# Shaping a minibinder for an eL8/eL30/eS12/Gadd45 domain

Our target is a ribosomal protein eL8/eL30/eS12/Gadd45 domain-containing protein.

Here is its sequence: MAPQKKTKKDANSINSKLALVMKSGKVTLGYKSTLKSLRSGKAKLIIIAGNTPPLRKSELEYYSMLSKAPIHHFSGNNIELGTACGKLFRCSTMAILDAGDSDILSDQQA

And here is the starting minibinder: MSEEEREFEELLAELPPSMQPLVRERFTDPEDRRELLRKLRAFRKRNPDFIREFQEREAAEAAQ

Every structure and outcome we discuss is a computer prediction, and none is measured in the lab.

## Around the target's Met65, Leu66 and Lys68

We begin on the binder's third helix, with Asp32Ala and Leu36Tyr. The predicted outcome is a greatly destabilized complex. In the starting design, binder Asp32 forms a salt bridge with target Lys68, and binder Leu36 rests against target Met65. The variant cannot be placed reliably, so we have no new contacts to inspect. The lost charge or the bulkier ring could be responsible.

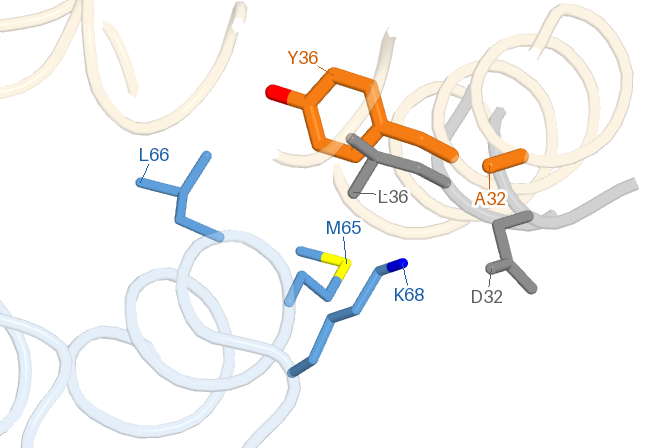
Leu36Tyr and Asp32Ala near target Met65, Leu66 and Lys68, with old side chains in gray, new ones in orange and target residues in blue. Throughout, dashed lines are the polar contacts of just the one model drawn; the text counts only contacts that most of the models share.

Round two pairs Val23Arg, on the second helix, with Leu36Lys. Predicted binding with these swaps worsens sharply. The original side chains touch target Leu66 and Met65, respectively, and their replacements give no trustworthy pose. A reasonable inference is that long, charged side chains sit badly on this greasy patch.

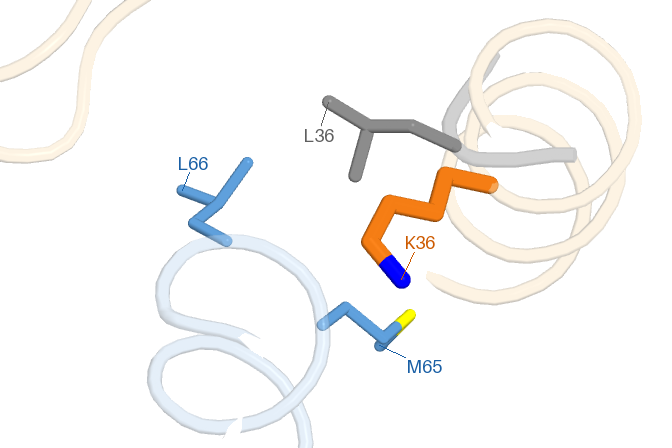
Leu36Lys beside target Met65 and Leu66.

Round three tries Leu36Phe and Phe43Asp, both on the third helix. As for this pair, modelled binding suffers badly. Binder Phe43 ordinarily spreads across target Ser58, Glu61, Tyr62 and Met65. Aspartate would remove that broad surface and bring a negative charge near the glutamate. But the new pose is uncertain, and we cannot separate the two swaps.

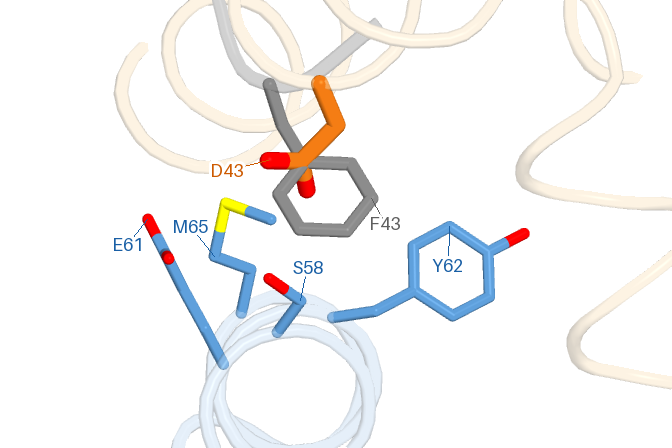
Phe43Asp, laid onto the earlier design's pose, with target Ser58, Glu61, Tyr62 and Met65.

Round four brings Pro16Val, in a loop, and Lys39Asp, on the third helix. In the prediction, they leave the complex about as stable as before. The valine grazes target Tyr63, where proline has no steady contact, while the aspartate keeps only a trace of the lysine's contact with target Met65. These small changes may matter little, or may cancel. The starting design remains the running best.

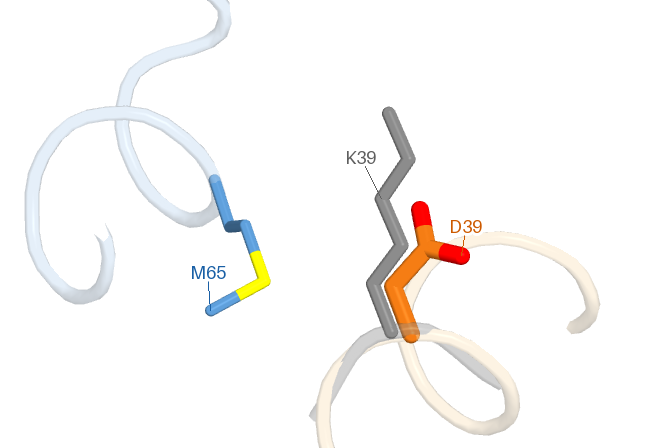
Lys39Asp next to target Met65.

## The target's Tyr62 and Tyr63

In round five we have Leu40Gln on the third helix and Phe54His on the fourth. Predicted binding improves, and both swaps enter the running best. Binder Gln40 keeps the leucine's contact with target Tyr62 but lets go of Met65. At binder position 54, phenylalanine lies against target Glu59, Tyr62 and Tyr63; histidine gives up Tyr62 and hydrogen-bonds to the other two. Its ring nitrogens offer polar partners that phenylalanine lacks, which plausibly helps, though Gln40 may contribute too.

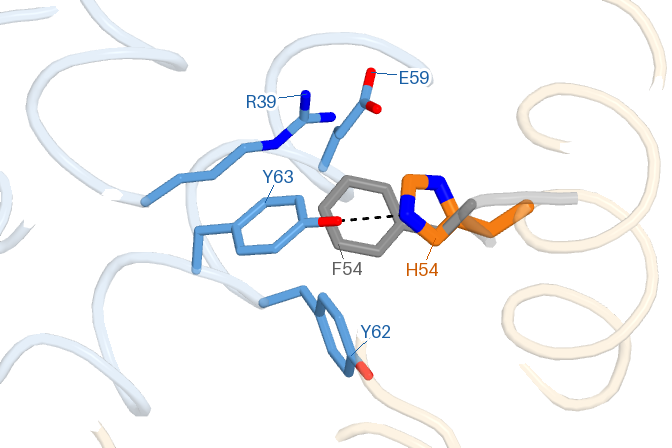
Phe54His among target Arg39, Glu59, Tyr62 and Tyr63.

## From the target's Arg39 to its Lys68

Round six combines Ser18Asp on the second helix, Phe27Tyr in the following loop, and Asp32Glu on the third helix. For this trio, computed binding improves, and we carry all three forward. Binder Asp18 makes a salt bridge to target Arg39, where serine has no lasting partner. Binder Tyr27 stays against target Lys68 and trades contact with Leu66 for a hydrogen bond to the backbone of Met65, the kind of bond its added hydroxyl allows. Binder Glu32 preserves the salt bridge to target Lys68. The new polar links could explain the gain, but we cannot credit any single swap.

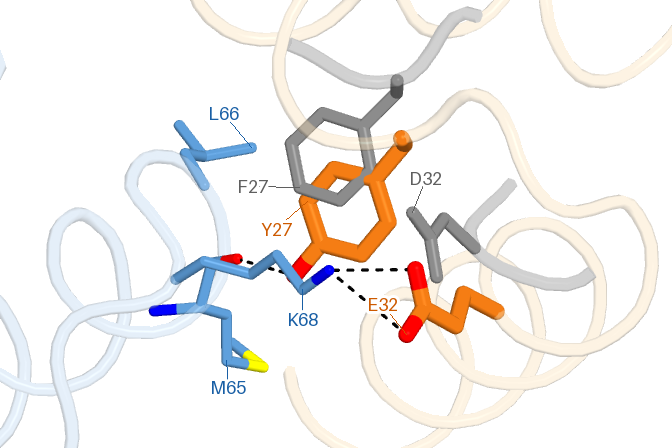
Phe27Tyr and Asp32Glu with target Met65, Leu66 and Lys68.

Round seven introduces Asp18Pro and Leu22Lys on the second helix, plus Ile51Thr on the fourth. The predicted outcome is a much less stable complex. Proline gives up the bridge to target Arg39. Binder Leu22 nestles against target Gly41 and Ser67, whereas lysine only brushes Arg39 and Ser40. Threonine loses the isoleucine's contact with target Tyr62, and binder Arg26 drops its hydrogen bonds to the backbone of target Gly41 and Ser67. The cost may well be spread over several sites.

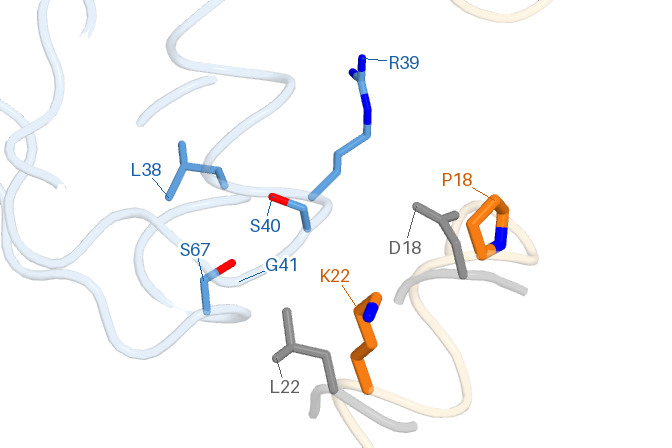
Leu22Lys and Asp18Pro near target Arg39, Ser40, Gly41 and Ser67.

## Along the target helix from Glu59 to Leu66

Round eight takes Lys39Arg together with His54Phe. Binding with these swaps is predicted to worsen. At binder position 39, arginine leans on target Met65 just as lysine does. The restored phenylalanine touches target Tyr62 and Tyr63 but cannot make the histidine's hydrogen bond to Tyr63. That missing bond is our likelier suspect.

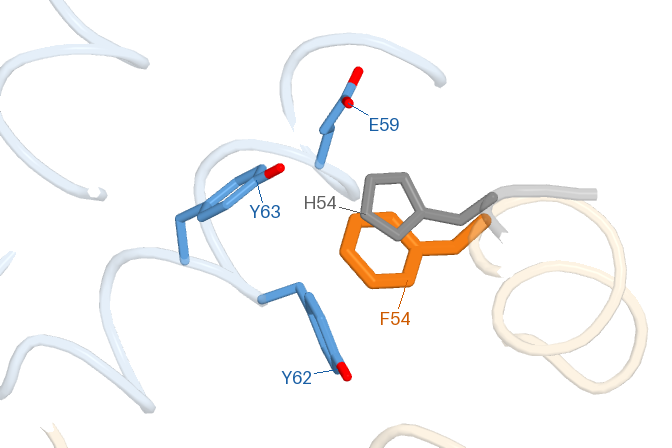
His54Phe facing target Glu59, Tyr62 and Tyr63.

In round nine, the swaps are Leu11Phe on the first helix and Glu25Arg on the second. Here, modelled binding improves, and both join the running best. Binder Leu11 has no steady hold on the target, but the larger phenylalanine reaches target Leu66, probably covering more of that hydrophobic side chain. Binder position 25 makes no regular contact before or after, although reversing its charge could matter indirectly.

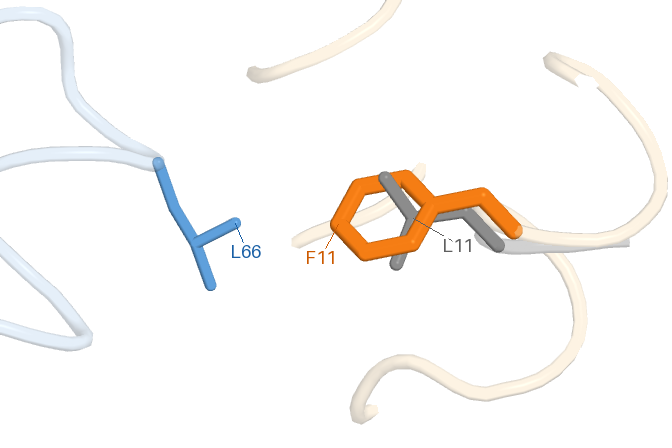
Leu11Phe beside target Leu66.

Round ten applies Lys39Arg and His54Phe to this updated design. The pair again destabilizes the predicted complex. Binder position 39 keeps its contact with target Met65. This time binder His54 starts with hydrogen bonds to both target Glu59 and Tyr63, and phenylalanine replaces them with simple contact against the tyrosines. Binder Gln40 also shifts from target Tyr62 to Met65. Extra ring contact seems a poor exchange for those bonds.

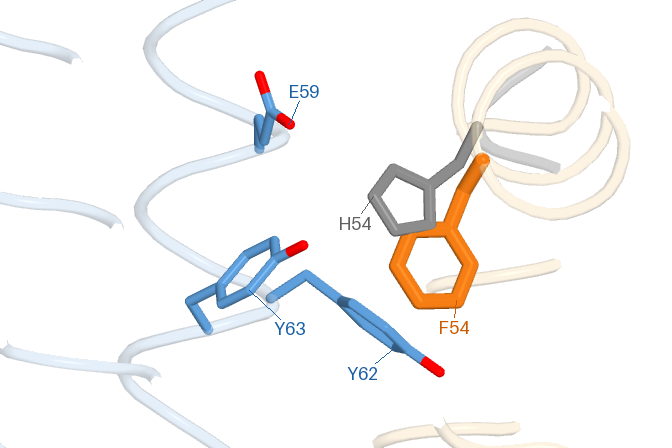
His54Phe with target Glu59, Tyr62 and Tyr63.

## The target's Gly41 loop and neighboring helices

Round eleven makes Arg26Thr on the second helix, with Lys39Tyr and Gln40Val on the third. Predicted binding with this set worsens greatly. Binder Arg26 hydrogen-bonds to the backbone of target Gly41 and Ser67; threonine, presumably too short to reach, only touches target Lys68. Binder Val40 hardly meets target Tyr62, which the glutamine rests against. Binder Tyr39 does gain a hydrogen bond to the backbone of target Glu61, so notice that a new bond need not mean a better design.

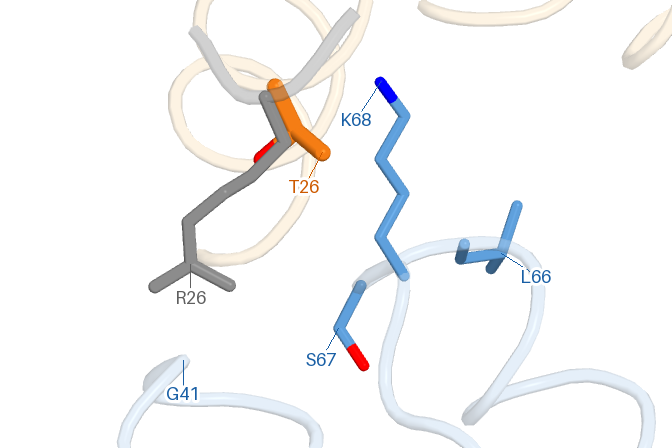
Arg26Thr near target Gly41, Leu66, Ser67 and Lys68.

Round twelve joins Met19Ile, on the second helix, to His54Phe. On this combination, computed binding suffers heavily. Binder Met19 spans target Arg39, Tyr63 and Leu66, and the shorter, branched isoleucine misses Arg39. Binder Phe54 loses the histidine's hydrogen bonds and touches only target Tyr62. A salt bridge from binder Glu58 to target Arg39 disappears as well, so a looser hold on that arginine may add to the cost.

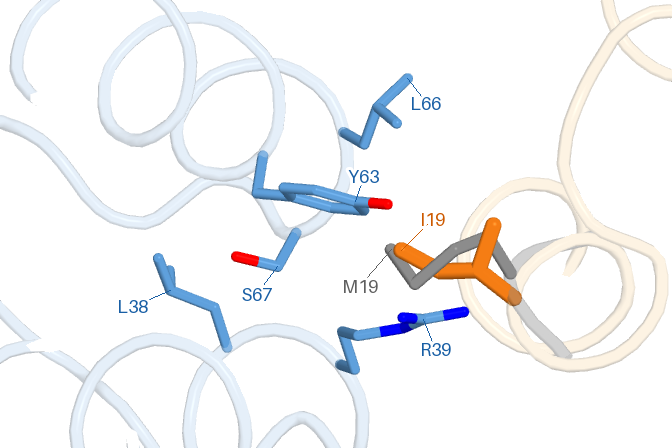
Met19Ile among target Arg39, Tyr63 and Leu66.

## Around the target's Ser58 and Tyr62

Round thirteen changes the third helix, the next loop and the fourth helix, with Phe43Tyr, Asn47Gly and Phe50Leu. The modelled outcome is a severely destabilized complex. Binder Tyr43 keeps target Ser58 and Tyr62 but loses Glu61 and Met65. Glycine has no side chain to replace the asparagine's hydrogen bond to target Ser58. And where binder Phe50 covers target Ser58, Glu59 and Tyr62, leucine merely skims Pro54, Leu55 and Ser58. Neighboring contacts with the target's tyrosines go too, suggesting that this whole end loosens.

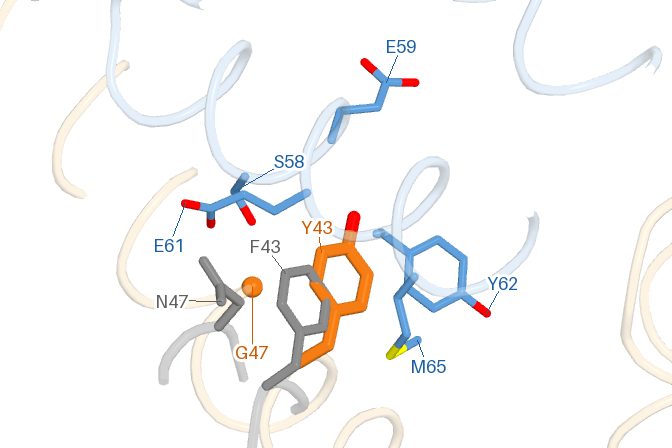
Phe43Tyr and Asn47Gly with target Ser58, Glu61, Tyr62 and Met65.

Round fourteen sits entirely on the binder's fourth helix: Phe50Tyr, His54Tyr and Glu61Ala. Binding with these is expected to worsen. Binder position 50 keeps its partners, and binder position 61 has no steady contact either way. Binder Tyr54 meets target Tyr62 but makes neither of the histidine's bonds to Glu59 and Tyr63. Tyrosine can form hydrogen bonds, so the placement of the polar group probably matters.

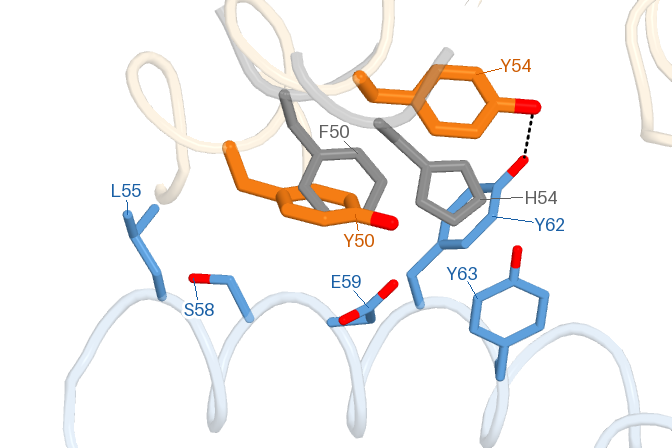
Phe50Tyr and His54Tyr near target Ser58, Glu59, Tyr62 and Tyr63.

Round fifteen gives us Phe11Leu and Gln40Ala. As for these two, predicted binding suffers greatly. The leucine loses the ring's contact with target Leu66 and just grazes Tyr62. Alanine makes only faint contact with target Tyr62 and Met65, where glutamine sits against the tyrosine. The salt bridge from binder Arg46 to target Glu61 also goes. Shrinking both side chains may leave the interface underfilled.

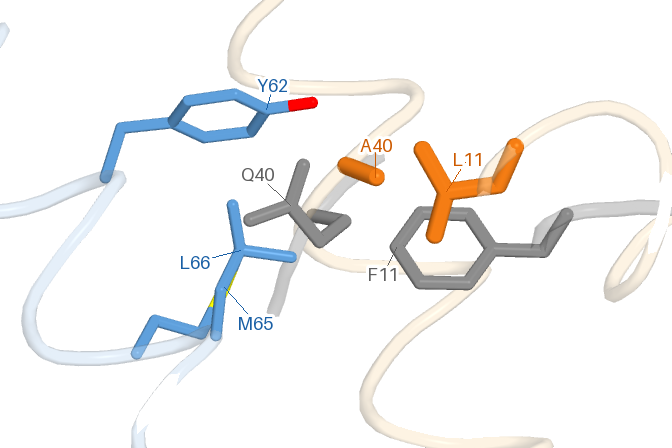
Gln40Ala and Phe11Leu with target Tyr62, Met65 and Leu66.

## Around the target's Tyr63 and Ser67

In round sixteen, Met19Ile comes with Pro21Gly, also on the second helix. The predicted result is a less stable complex. This time isoleucine retains the methionine's partners, target Arg39, Tyr63 and Leu66, and binder position 21 has no steady contact in either form. The contacts do not explain the decline, though both glycine and a branched isoleucine can be unfavorable in a helix.

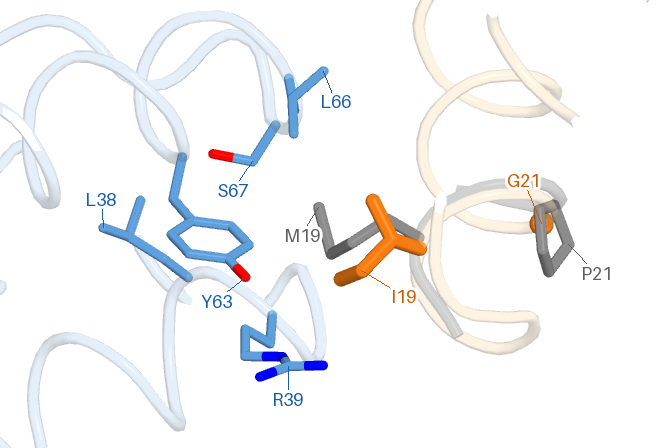
Met19Ile and Pro21Gly, shown with target Arg39, Tyr63 and Leu66.

Round seventeen pairs Asp29Ser, in a loop, with His54Phe. Modelled binding worsens. Neither residue at binder position 29 engages the target steadily, while phenylalanine again exchanges hydrogen bonds to target Glu59 and Tyr63 for contact with Tyr62 and Tyr63. Histidine is never replaced alone, but declines with different companion swaps suggest that it matters.

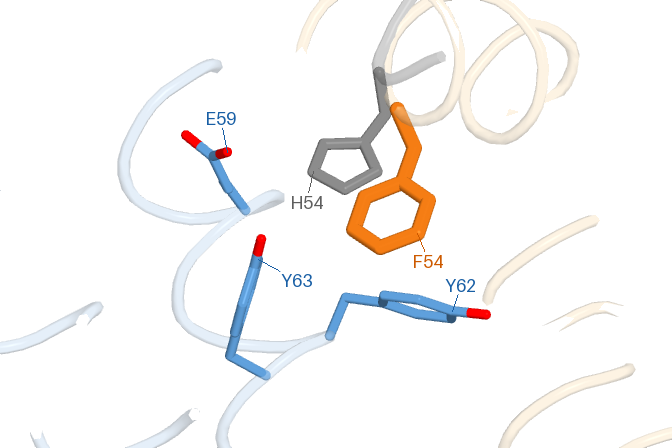
His54Phe beside target Glu59, Tyr62 and Tyr63.

Round eighteen replaces two arginines, with Arg26Met on the second helix and Arg46Lys on the third. On this pair, computed binding suffers severely, and no dependable pose emerges. Methionine lacks the donors that binder Arg26 offers to the backbone of target Gly41 and Ser67. Lysine keeps the charge of binder Arg46, but we cannot tell whether the salt bridge to target Glu61 survives.

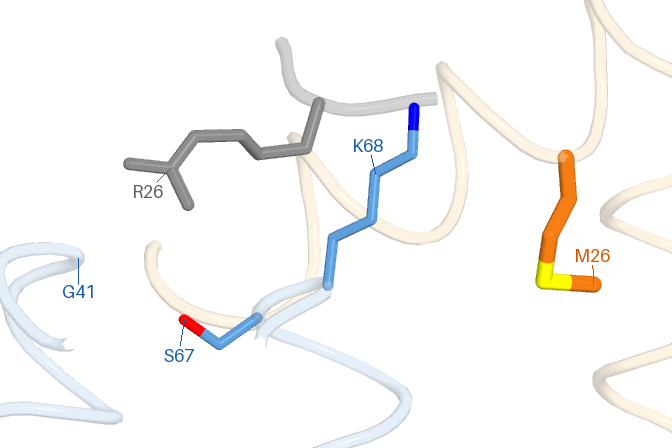
Arg26Met, laid onto the earlier design's pose, with target Gly41, Ser67 and Lys68.

Round nineteen tries Met19Leu and Leu36Val, on the second and third helices. The predicted outcome is a far less stable complex. Binder Leu19 holds on to target Tyr63 and Leu66 but loses Arg39, and binder Val36 scarcely reaches target Met65, the leucine's partner. Both swaps keep the side chain hydrophobic, so we can infer that length and shape count too.

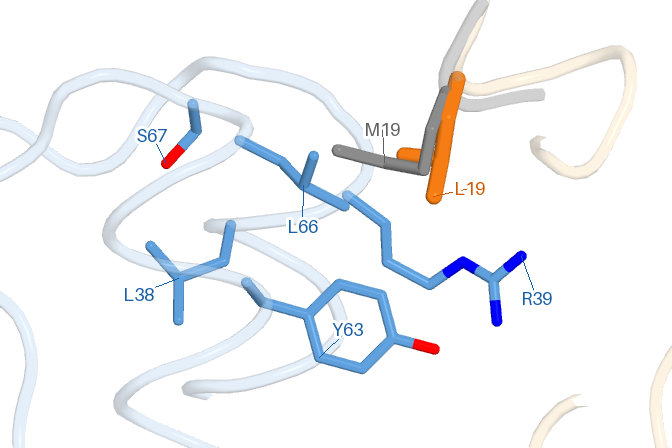
Met19Leu among target Arg39, Tyr63 and Leu66.

## The whole interface

The overall best is the design from round nine, which is predicted to bind far better than the start. It carries Leu11Phe, Ser18Asp, Glu25Arg, Phe27Tyr, Asp32Glu, Leu40Gln and Phe54His.

Here is its sequence: MSEEEREFEEFLAELPPDMQPLVRRRYTDPEERRELLRKQRAFRKRNPDFIREHQEREAAEAAQ

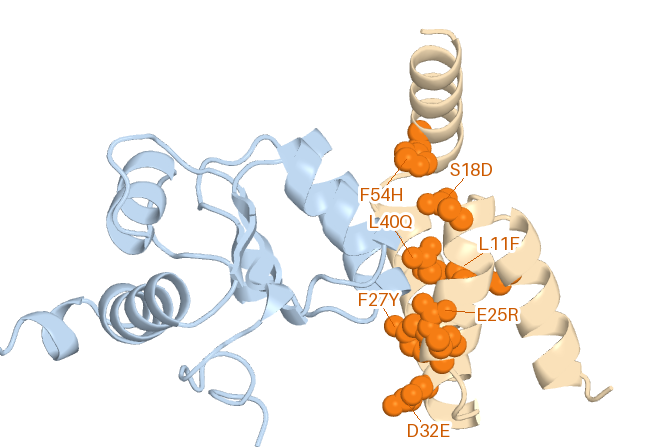
The whole final complex, with the target in pale blue, the binder in pale orange and side chains that differ from the start as orange spheres.

So what does this target want? Our swaps always come in groups, so the lessons for single positions are inferences. The predictions favor a well-filled hydrophobic center: binder Phe11, Leu15, Met19 and Val23 around target Leu66, binder Leu36 on target Met65, and binder Phe43, Phe50 and Ile51 around target Tyr62. Binder Gln40 also fits against that tyrosine, and binder Leu22 covers target Gly41 and Ser67.

Around that center, they favor precisely placed polar groups. Binder Arg26 and Tyr27 bond to the target's backbone, binder Asn47 to target Ser58, and binder His54 to target Glu59 and Tyr63. Opposite charges complete the rim: acidic binder residues 18 and 58 meet target Arg39, an acid at binder position 32 meets target Lys68, and binder Arg46 and Arg57 meet target Glu61 and Glu59.

The predictions disfavor putting charges into the hydrophobic center, shortening the side chains that fill it, or exchanging binder Met19 for a branched residue. They also argue for keeping the hydrogen bonds of binder Arg26 and His54, since every variant that replaces either one is predicted to bind less well.